Client: The target is the citrate lyase acyl carrier protein from Bacillota. Where does my nanobody sit on it?

Target sequence: MEIKKAAVAGTMESSDVYVEIKPASDIAVQIESVVAQQFGEEIERVVRQVLEENGVKGAHVSLNDKGAVECVIRARVETAIRRGEGERDQ

Starting nanobody: EVQLVESGGGLVQPGGSLRLSCAASGFTFSTYLMAWYRQAPGKGRELVAGIFRLGATDYADSVKGRFTISRDNAKNTLYLQMNSLRPEDTAVYYCAADDYYYVFDEDYFDYWGQGTLVTVSS

Backbone model:
């Protein structure tokens, strides 16, 4: 999939993760998380895995995580990918 | 109370540059979705550029590569750097803010500045 425009998913509420994605020529992931010291590498691995599984080859992804469990992180990143690949169709 | 005050508009020749500023006050700036809109005489208001809370940006096709939106959360200020200006960029430019939604839809922005006029003419 190709990311064509900036898009977001999730919220900055407790137990959620807020995700921003934008077009880029490479893959870069930036994470702010309440658990970054202990789980930041694992969160980054999950984000990169979702990008790879969806065939995204160029995107910059930024996350603000307030303690989301892994399945929530995956869901928000997948939603951001789908929103970012959408054309202006309305 | 959120207040938005634009500045930096003026008369400029085609090919010139201007930098617009929008000073925000009253709340936590970093949690706001921010955008620049413009309205040419006799036209509807249109999105120029938007910037999400973590800094991702989106631009109208007509300004891509020429305009740059940015935000300085420490100064509570939104910027629009406008380069290579054309007569069709002539409009009143508005700063807009919203703390609830996640899309750049004019109908969802609750807070608007007064506008600053940009005239591009030889």
């Amino acid at each position: 999939m190709e990311i064509k425009k900036a898009a977001v998913a999730g919220t900055m509420e407790s137990s959620d993760v807020y995700v921003e994605i934008k077009p880029a020529s490479d893959i870069a992931v930036q994470i702010e998380s309440v658990v970054a010291q202990q789980f930041g590498e694992e969160i980054e691995r999950v984000v990169r895995q979702v990008l790879e599984e969806n065939g995204v080859k160029g995107a910059h992804v930024s996350l603000n995580d307030k303690g989301a469990v892994e399945c929530v992180i995956r869901a928000r990143v997948e939603t951001a990918i789908r929103r970012g690949e959408g054309e202006r169709d309305q | 109370e959120v207040q938005l005050v634009e500045s930096g508009g003026g008369l400029v020749q085609p090919g010139g540059s201007l930098r617009l500023s929008c000073a925000a006050s009253g709340f936590t700036f970093s949690t706001y979705l921010m955008a620049w809109y413009r309205q040419a005489p006799g036209k509807g208001r249109e999105l120029v550029a938007g910037i999400f809370r973590l800094g991702a940006t989106d631009y109208a096709d007509s300004v891509k590569g020429r305009f740059t939106i940015s935000r300085d959360n420490a100064k509570n200020t939104l910027y629009l750097q406008m380069n290579s200006l054309r007569p069709e960029d002539t409009a009143v430019y508005y700063c807009a803010a919203d703390d609830y939604y996640y899309v750049f839809d004019e109908d969802y922005f609750d807070y608007w500045g007064q506008g600053t006029l940009v005239t591009v003419s030889s």

Consultant: On a patch of strands and neighbouring loops. In the binder's CDR2, Phe52 rests on target Ala6, Val8 and Glu20, Arg53 and Leu54 cover target Met12 and Tyr18, and the backbone from Arg53 to Ala56 hydrogen-bonds to Glu20. In CDR3, Tyr102 meets target Val8 and Tyr18. Numbering runs sequentially along each chain. All structures and outcomes here are computed, with no experimental confirmation.

Client: Does the first step, Phe29Ile in CDR1 with Ala56Gly, favour binding or disfavour it?

Consultant: It strongly disfavours predicted binding, leaving no reliable pose. Ala56 packs against target Glu20, and glycine may loosen that loop. Phe29 has no steady target contact but could support the fold, so either swap may be responsible.

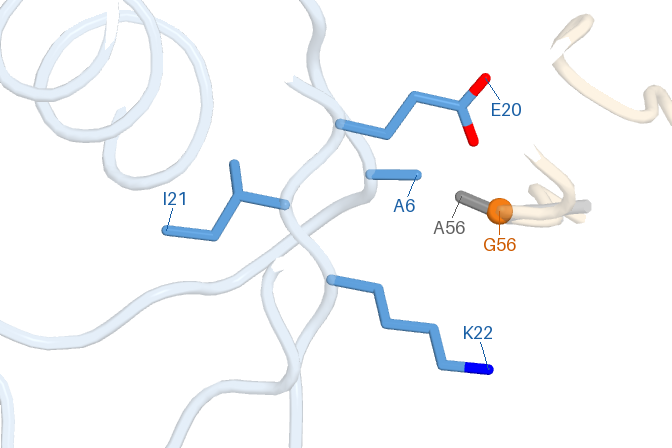
Ala56Gly overlaid on the earlier pose near target Glu20 and Lys22, with the old side chain gray, the new orange and target residues blue. These views use one predicted model apiece and draw its polar contacts as dashes; some don't hold up in repeat predictions, and the text doesn't count them.

Client: Would you expect Phe52Asn with Tyr102Asn to help the binder engage?

Consultant: No, it should hinder engagement severely. No convincing complex emerges, plausibly because small polar side chains cannot replace both rings around target Val8.

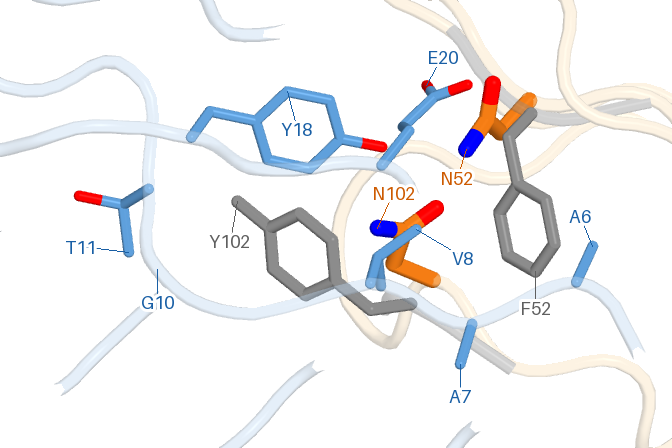
Phe52Asn and Tyr102Asn overlaid on the earlier pose near target Val8, Tyr18 and Glu20.

Client: Would Asp99Lys with Tyr101Gly, in CDR3, help or hurt the interaction?

Consultant: Help, by prediction, and this becomes the running best. Neither position holds a target contact before or after, so the effect seems indirect. Elsewhere, binder Thr31 gains packing on target Met12, and Arg53 a hydrogen bond to target Tyr18.

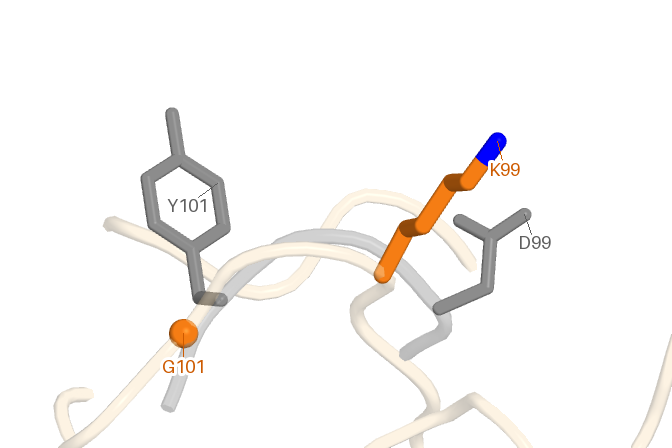
Asp99Lys and Tyr101Gly, with no target residue close enough to draw.

Client: Does Arg53Trp favour binding?

Consultant: It sharply disfavours modelled binding, and the pose becomes uncertain. Arginine lies along target Met12 and Tyr18 while hydrogen-bonding to the latter, a fit that rigid, bulky tryptophan probably cannot copy.

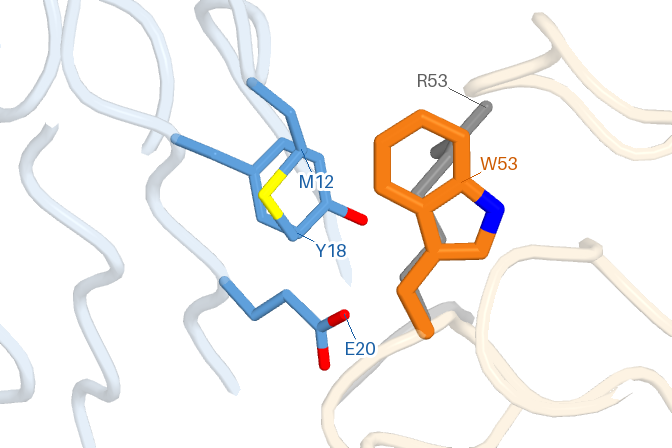
Arg53Trp beside target Met12, Tyr18 and Glu20.

Client: Should Arg53Tyr help engagement?

Consultant: No, it should hinder it greatly, with no dependable placement. Tyrosine can hydrogen-bond, but lacks arginine's flexibility and positive charge, which may matter near target Glu20.

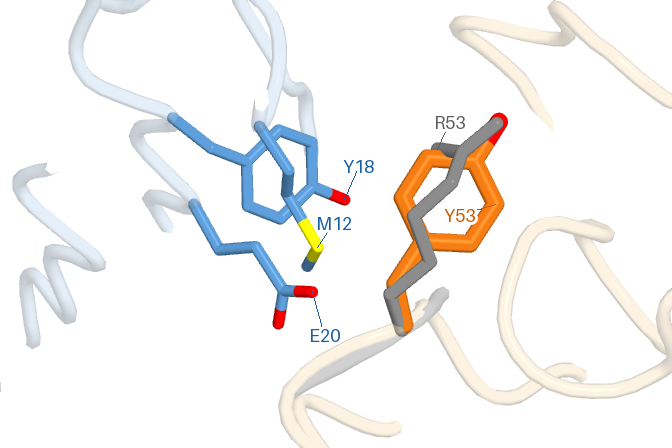
Arg53Tyr beside target Met12, Tyr18 and Glu20.

Client: Would Gly55Lys with Thr57Leu, in CDR2, help or hurt?

Consultant: Hurt badly, in the prediction, which finds no settled pose. Gly55 bonds to target Glu20 through its backbone, while Thr57 only grazes target Ala6. The turn may need glycine, though this step cannot separate the swaps.

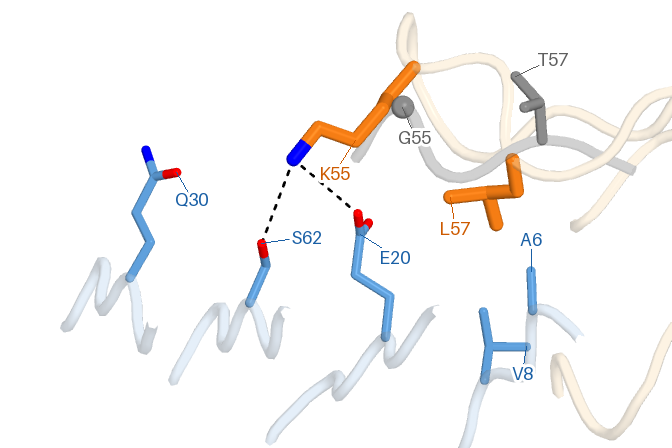
Gly55Lys and Thr57Leu near target Ala6, Glu20 and Ser62.

Client: Does Thr31Asp in CDR1, with Gly101Tyr, favour binding or disfavour it?

Consultant: It heavily disfavours predicted binding. Aspartate loses threonine's contact with target Met12, an unlikely partner for a charge. The restored Tyr101 makes no steady contact, but may undo part of the earlier gain.

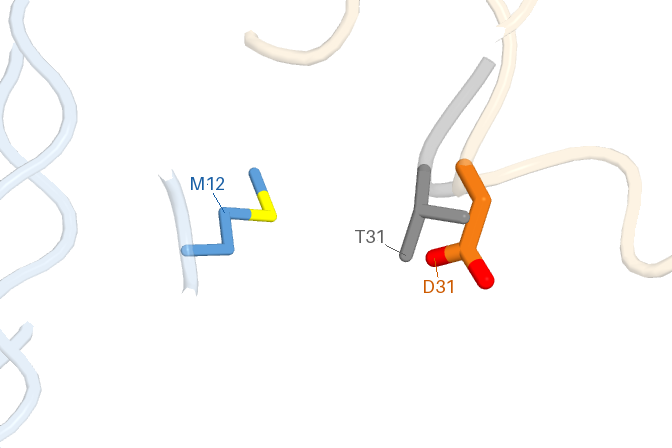
Thr31Asp beside target Met12.

Client: Would you expect Phe52Val with Leu54Asn to help?

Consultant: No, it should hinder engagement severely, and no credible pose remains. Leu54 nestles among target Met12, Tyr18, Glu20, Ser62 and Leu63. Making it polar while shrinking Phe52 probably strips out central packing.

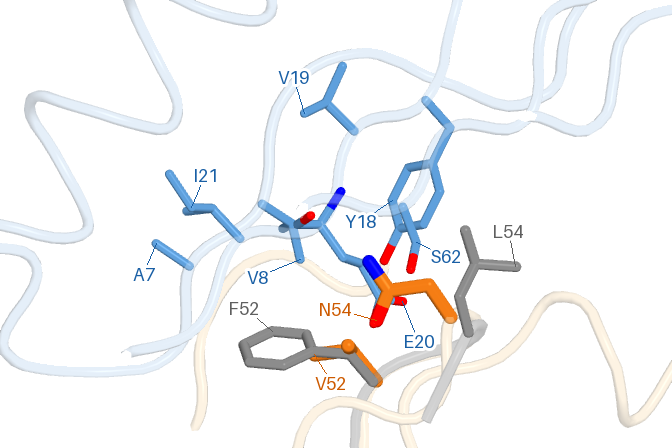
Phe52Val and Leu54Asn overlaid on the earlier pose near target Val8, Tyr18 and Glu20.

Client: Would Tyr108Asp, in CDR3, help or hurt?

Consultant: Help, as computed, so it joins Lys99 and Gly101 in the running best. Neither side chain steadily touches the target, and the contacts do not explain the gain.

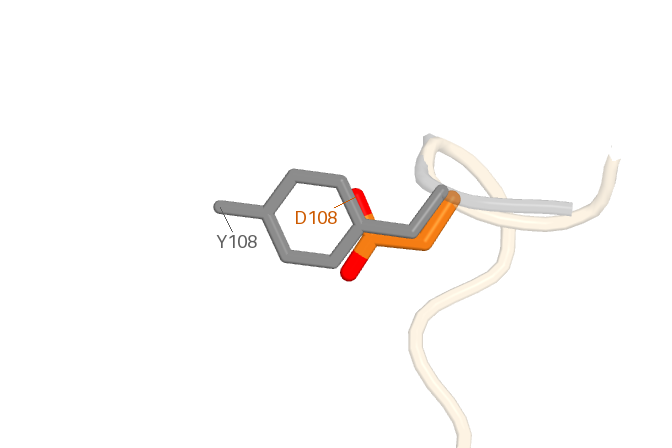
Tyr108Asp, with no target residue close enough to draw.

Client: Does Arg53Gly with Gly101Asp favour binding?

Consultant: It strongly disfavours expected binding, with no trustworthy pose. Gly53 has no side chain to lay across target Met12 and Tyr18. Position 101, which now brushes target Val8, also acquires a charge, and either change could be costly.

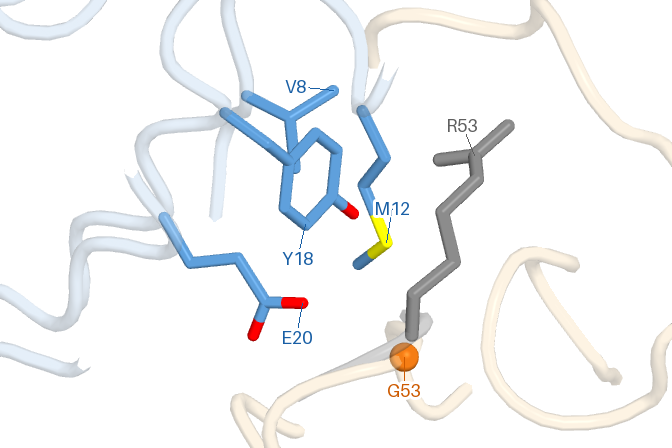
Arg53Gly near target Met12, Tyr18 and Glu20.

Client: Should Thr31Val with Tyr102Lys help the binder engage?

Consultant: No, it should hinder engagement. Val31 keeps the contact with target Met12. In the running best, Tyr102 leans on target Arg83; lysine reaches target Val8 but puts its positive charge near that arginine, so repulsion is a plausible cause.

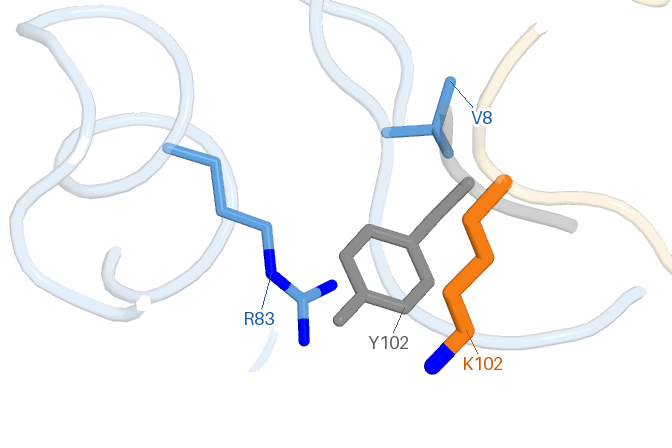
Tyr102Lys beside target Val8 and Arg83.

Client: Would Ser30Glu in CDR1, with Phe52Leu, help or hurt?

Consultant: Hurt, the prediction says. Leu52 keeps target Val8 and Glu20 but loses Ala6, suggesting that it covers less than the ring does. Binder positions 30 and 31 lose touch with target Met12, and Arg53 loses its hydrogen bond to Tyr18. New contacts from binder Asp58 to target Lys5 and Ala6 apparently fail to compensate.

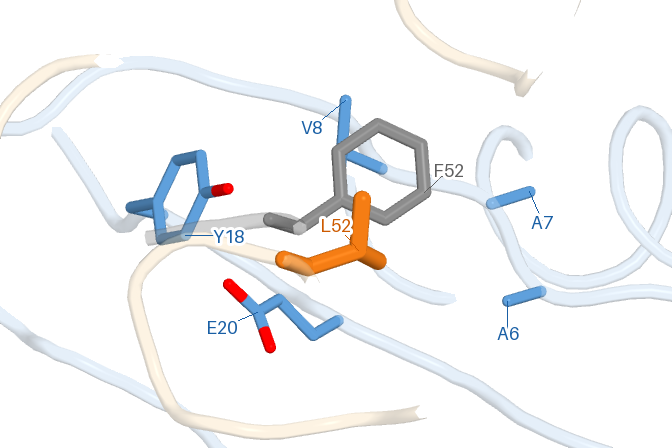
Phe52Leu near target Ala6, Val8 and Glu20.

Client: Does Leu33Ala in CDR1, with Tyr102His, favour binding or disfavour it?

Consultant: It favours predicted binding, and both swaps enter the running best. Where tyrosine only rests against target Arg83, histidine also hydrogen-bonds to it, packs against target Val8 and makes a backbone-to-backbone hydrogen bond there. Binder Phe52 gains target Ala7 and Asp58 gains target Lys5 and Ala6, although the Thr31 contact and Arg53's bond to Tyr18 disappear. The smaller polar ring may fit more closely, but Ala33 could contribute without touching the target.

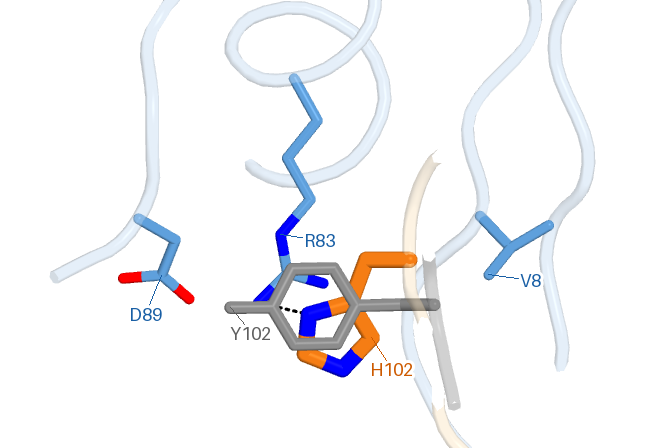
Tyr102His near target Val8, Arg83 and Asp89.

Client: Would you expect Arg53Phe to help?

Consultant: No, it should hinder engagement greatly. Phenylalanine keeps the contacts with target Met12, Tyr18 and Glu20, and only Leu54's contact with Met12 goes. That hardly explains so large a drop; the lost charge may matter.

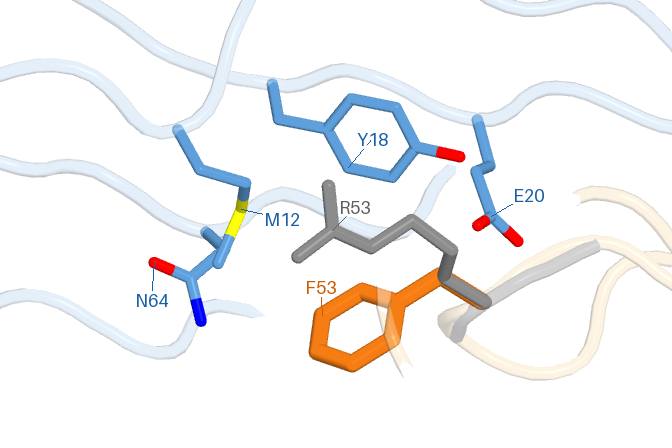
Arg53Phe beside target Met12, Tyr18 and Glu20.

Client: Would Phe52Asn alone help or hurt?

Consultant: Hurt badly, as modelled, with no reliable complex. The ring spans target Ala6, Ala7, Val8 and Glu20, a largely nonpolar surface that asparagine is probably too small and polar to cover.

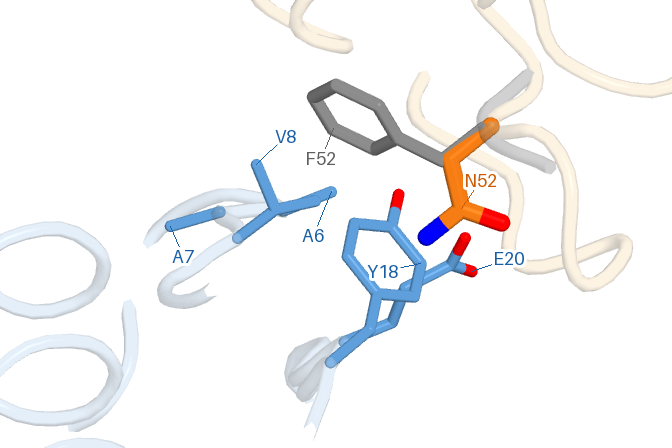
Phe52Asn overlaid on the earlier pose near target Ala6, Ala7, Val8 and Glu20.

Client: Does Val103Glu, in CDR3, favour binding?

Consultant: It disfavours computed binding. Valine sits against target Lys5 and Ala7, while glutamate holds neither, despite lysine's opposite charge. Binder Phe52, Leu54 and Asp58 also shed packing, though Thr31 and Arg53 recover their earlier contacts. This spot seems to prefer a nonpolar side chain.

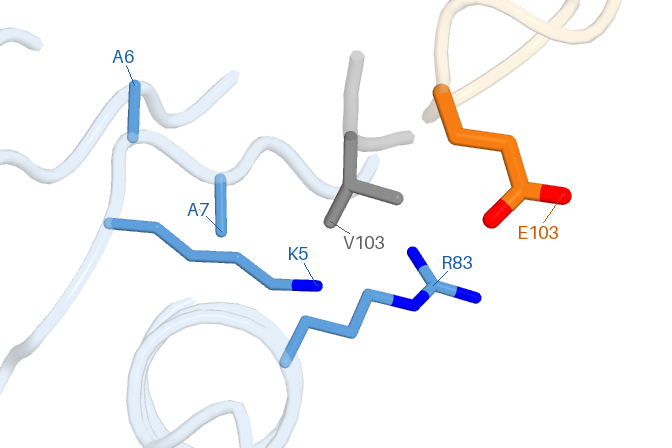
Val103Glu near target Lys5, Ala7 and Arg83.

Client: Should Thr57Glu help the binder engage?

Consultant: No, predicted engagement seems unaffected, so the running best keeps threonine. Glancing contacts with target Ala6 and Lys22 give way to a salt bridge with Lys22, which perhaps only repays the cost of taking the charges out of water.

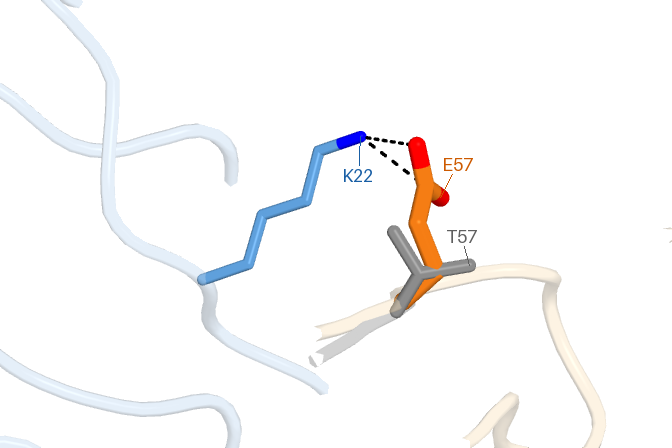
Thr57Glu beside target Lys22.

Client: Would Leu54His help or hurt?

Consultant: Hurt severely, by prediction. Histidine keeps target Met12 and Tyr18 but loses Ser62, Leu63, Asn64 and Glu20, including the backbone hydrogen bond. Binder Phe52 and Arg53 lose packing too, while Val103 gains target Arg83. The polar ring seems to unseat CDR2.

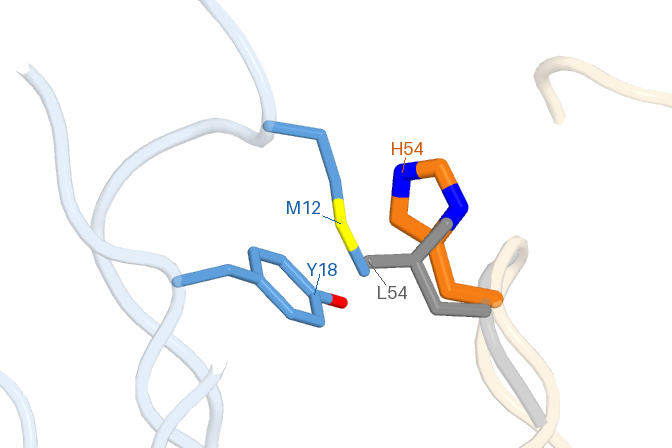
Leu54His near target Met12 and Tyr18, with the old binder overlaid on the new pose.

Client: Which design is best overall?

Consultant: The one carrying Leu33Ala, Asp99Lys, Tyr101Gly, Tyr102His and Tyr108Asp. Its predicted binding ranks far above the start's, with a confidently modelled interface.

Its sequence: EVQLVESGGGLVQPGGSLRLSCAASGFTFSTYAMAWYRQAPGKGRELVAGIFRLGATDYADSVKGRFTISRDNAKNTLYLQMNSLRPEDTAVYYCAADKYGHVFDEDDFDYWGQGTLVTVSS

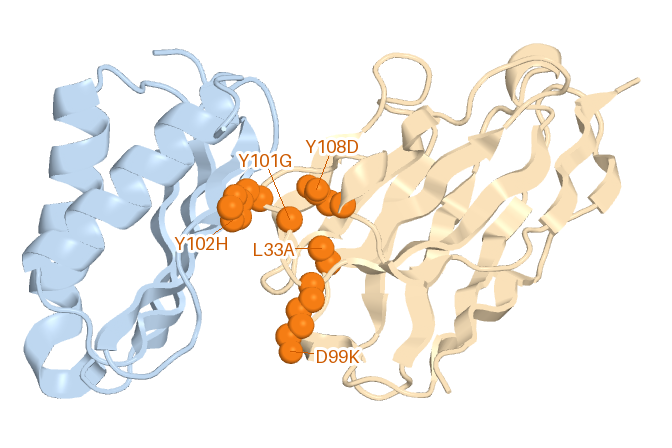
The whole final complex, with the target pale blue, the binder pale orange and side chains that differ from the start as orange spheres.

Client: What does this target want from a binder?

Consultant: The predictions favour a CDR2 whose backbone, from positions 53 to 56, grips target Glu20. Around it they prefer phenylalanine's broad ring at 52, arginine at 53 and nonpolar leucine at 54, with Asp58 reaching target Lys5 and Ala6. Small residues at 55 and 56 look prudent, though that evidence comes from paired swaps.

In CDR3, they favour histidine at 102 against target Val8 and Arg83, seen together with Ala33, and valine at 103 against target Lys5 and Ala7. Away from steady contact, they prefer Asp108 and the pairing of Lys99 with Gly101.

They argue against shrinking 52, aromatic rings at 53, polar residues at 54, glutamate at 103 and probably a positive charge beside target Arg83.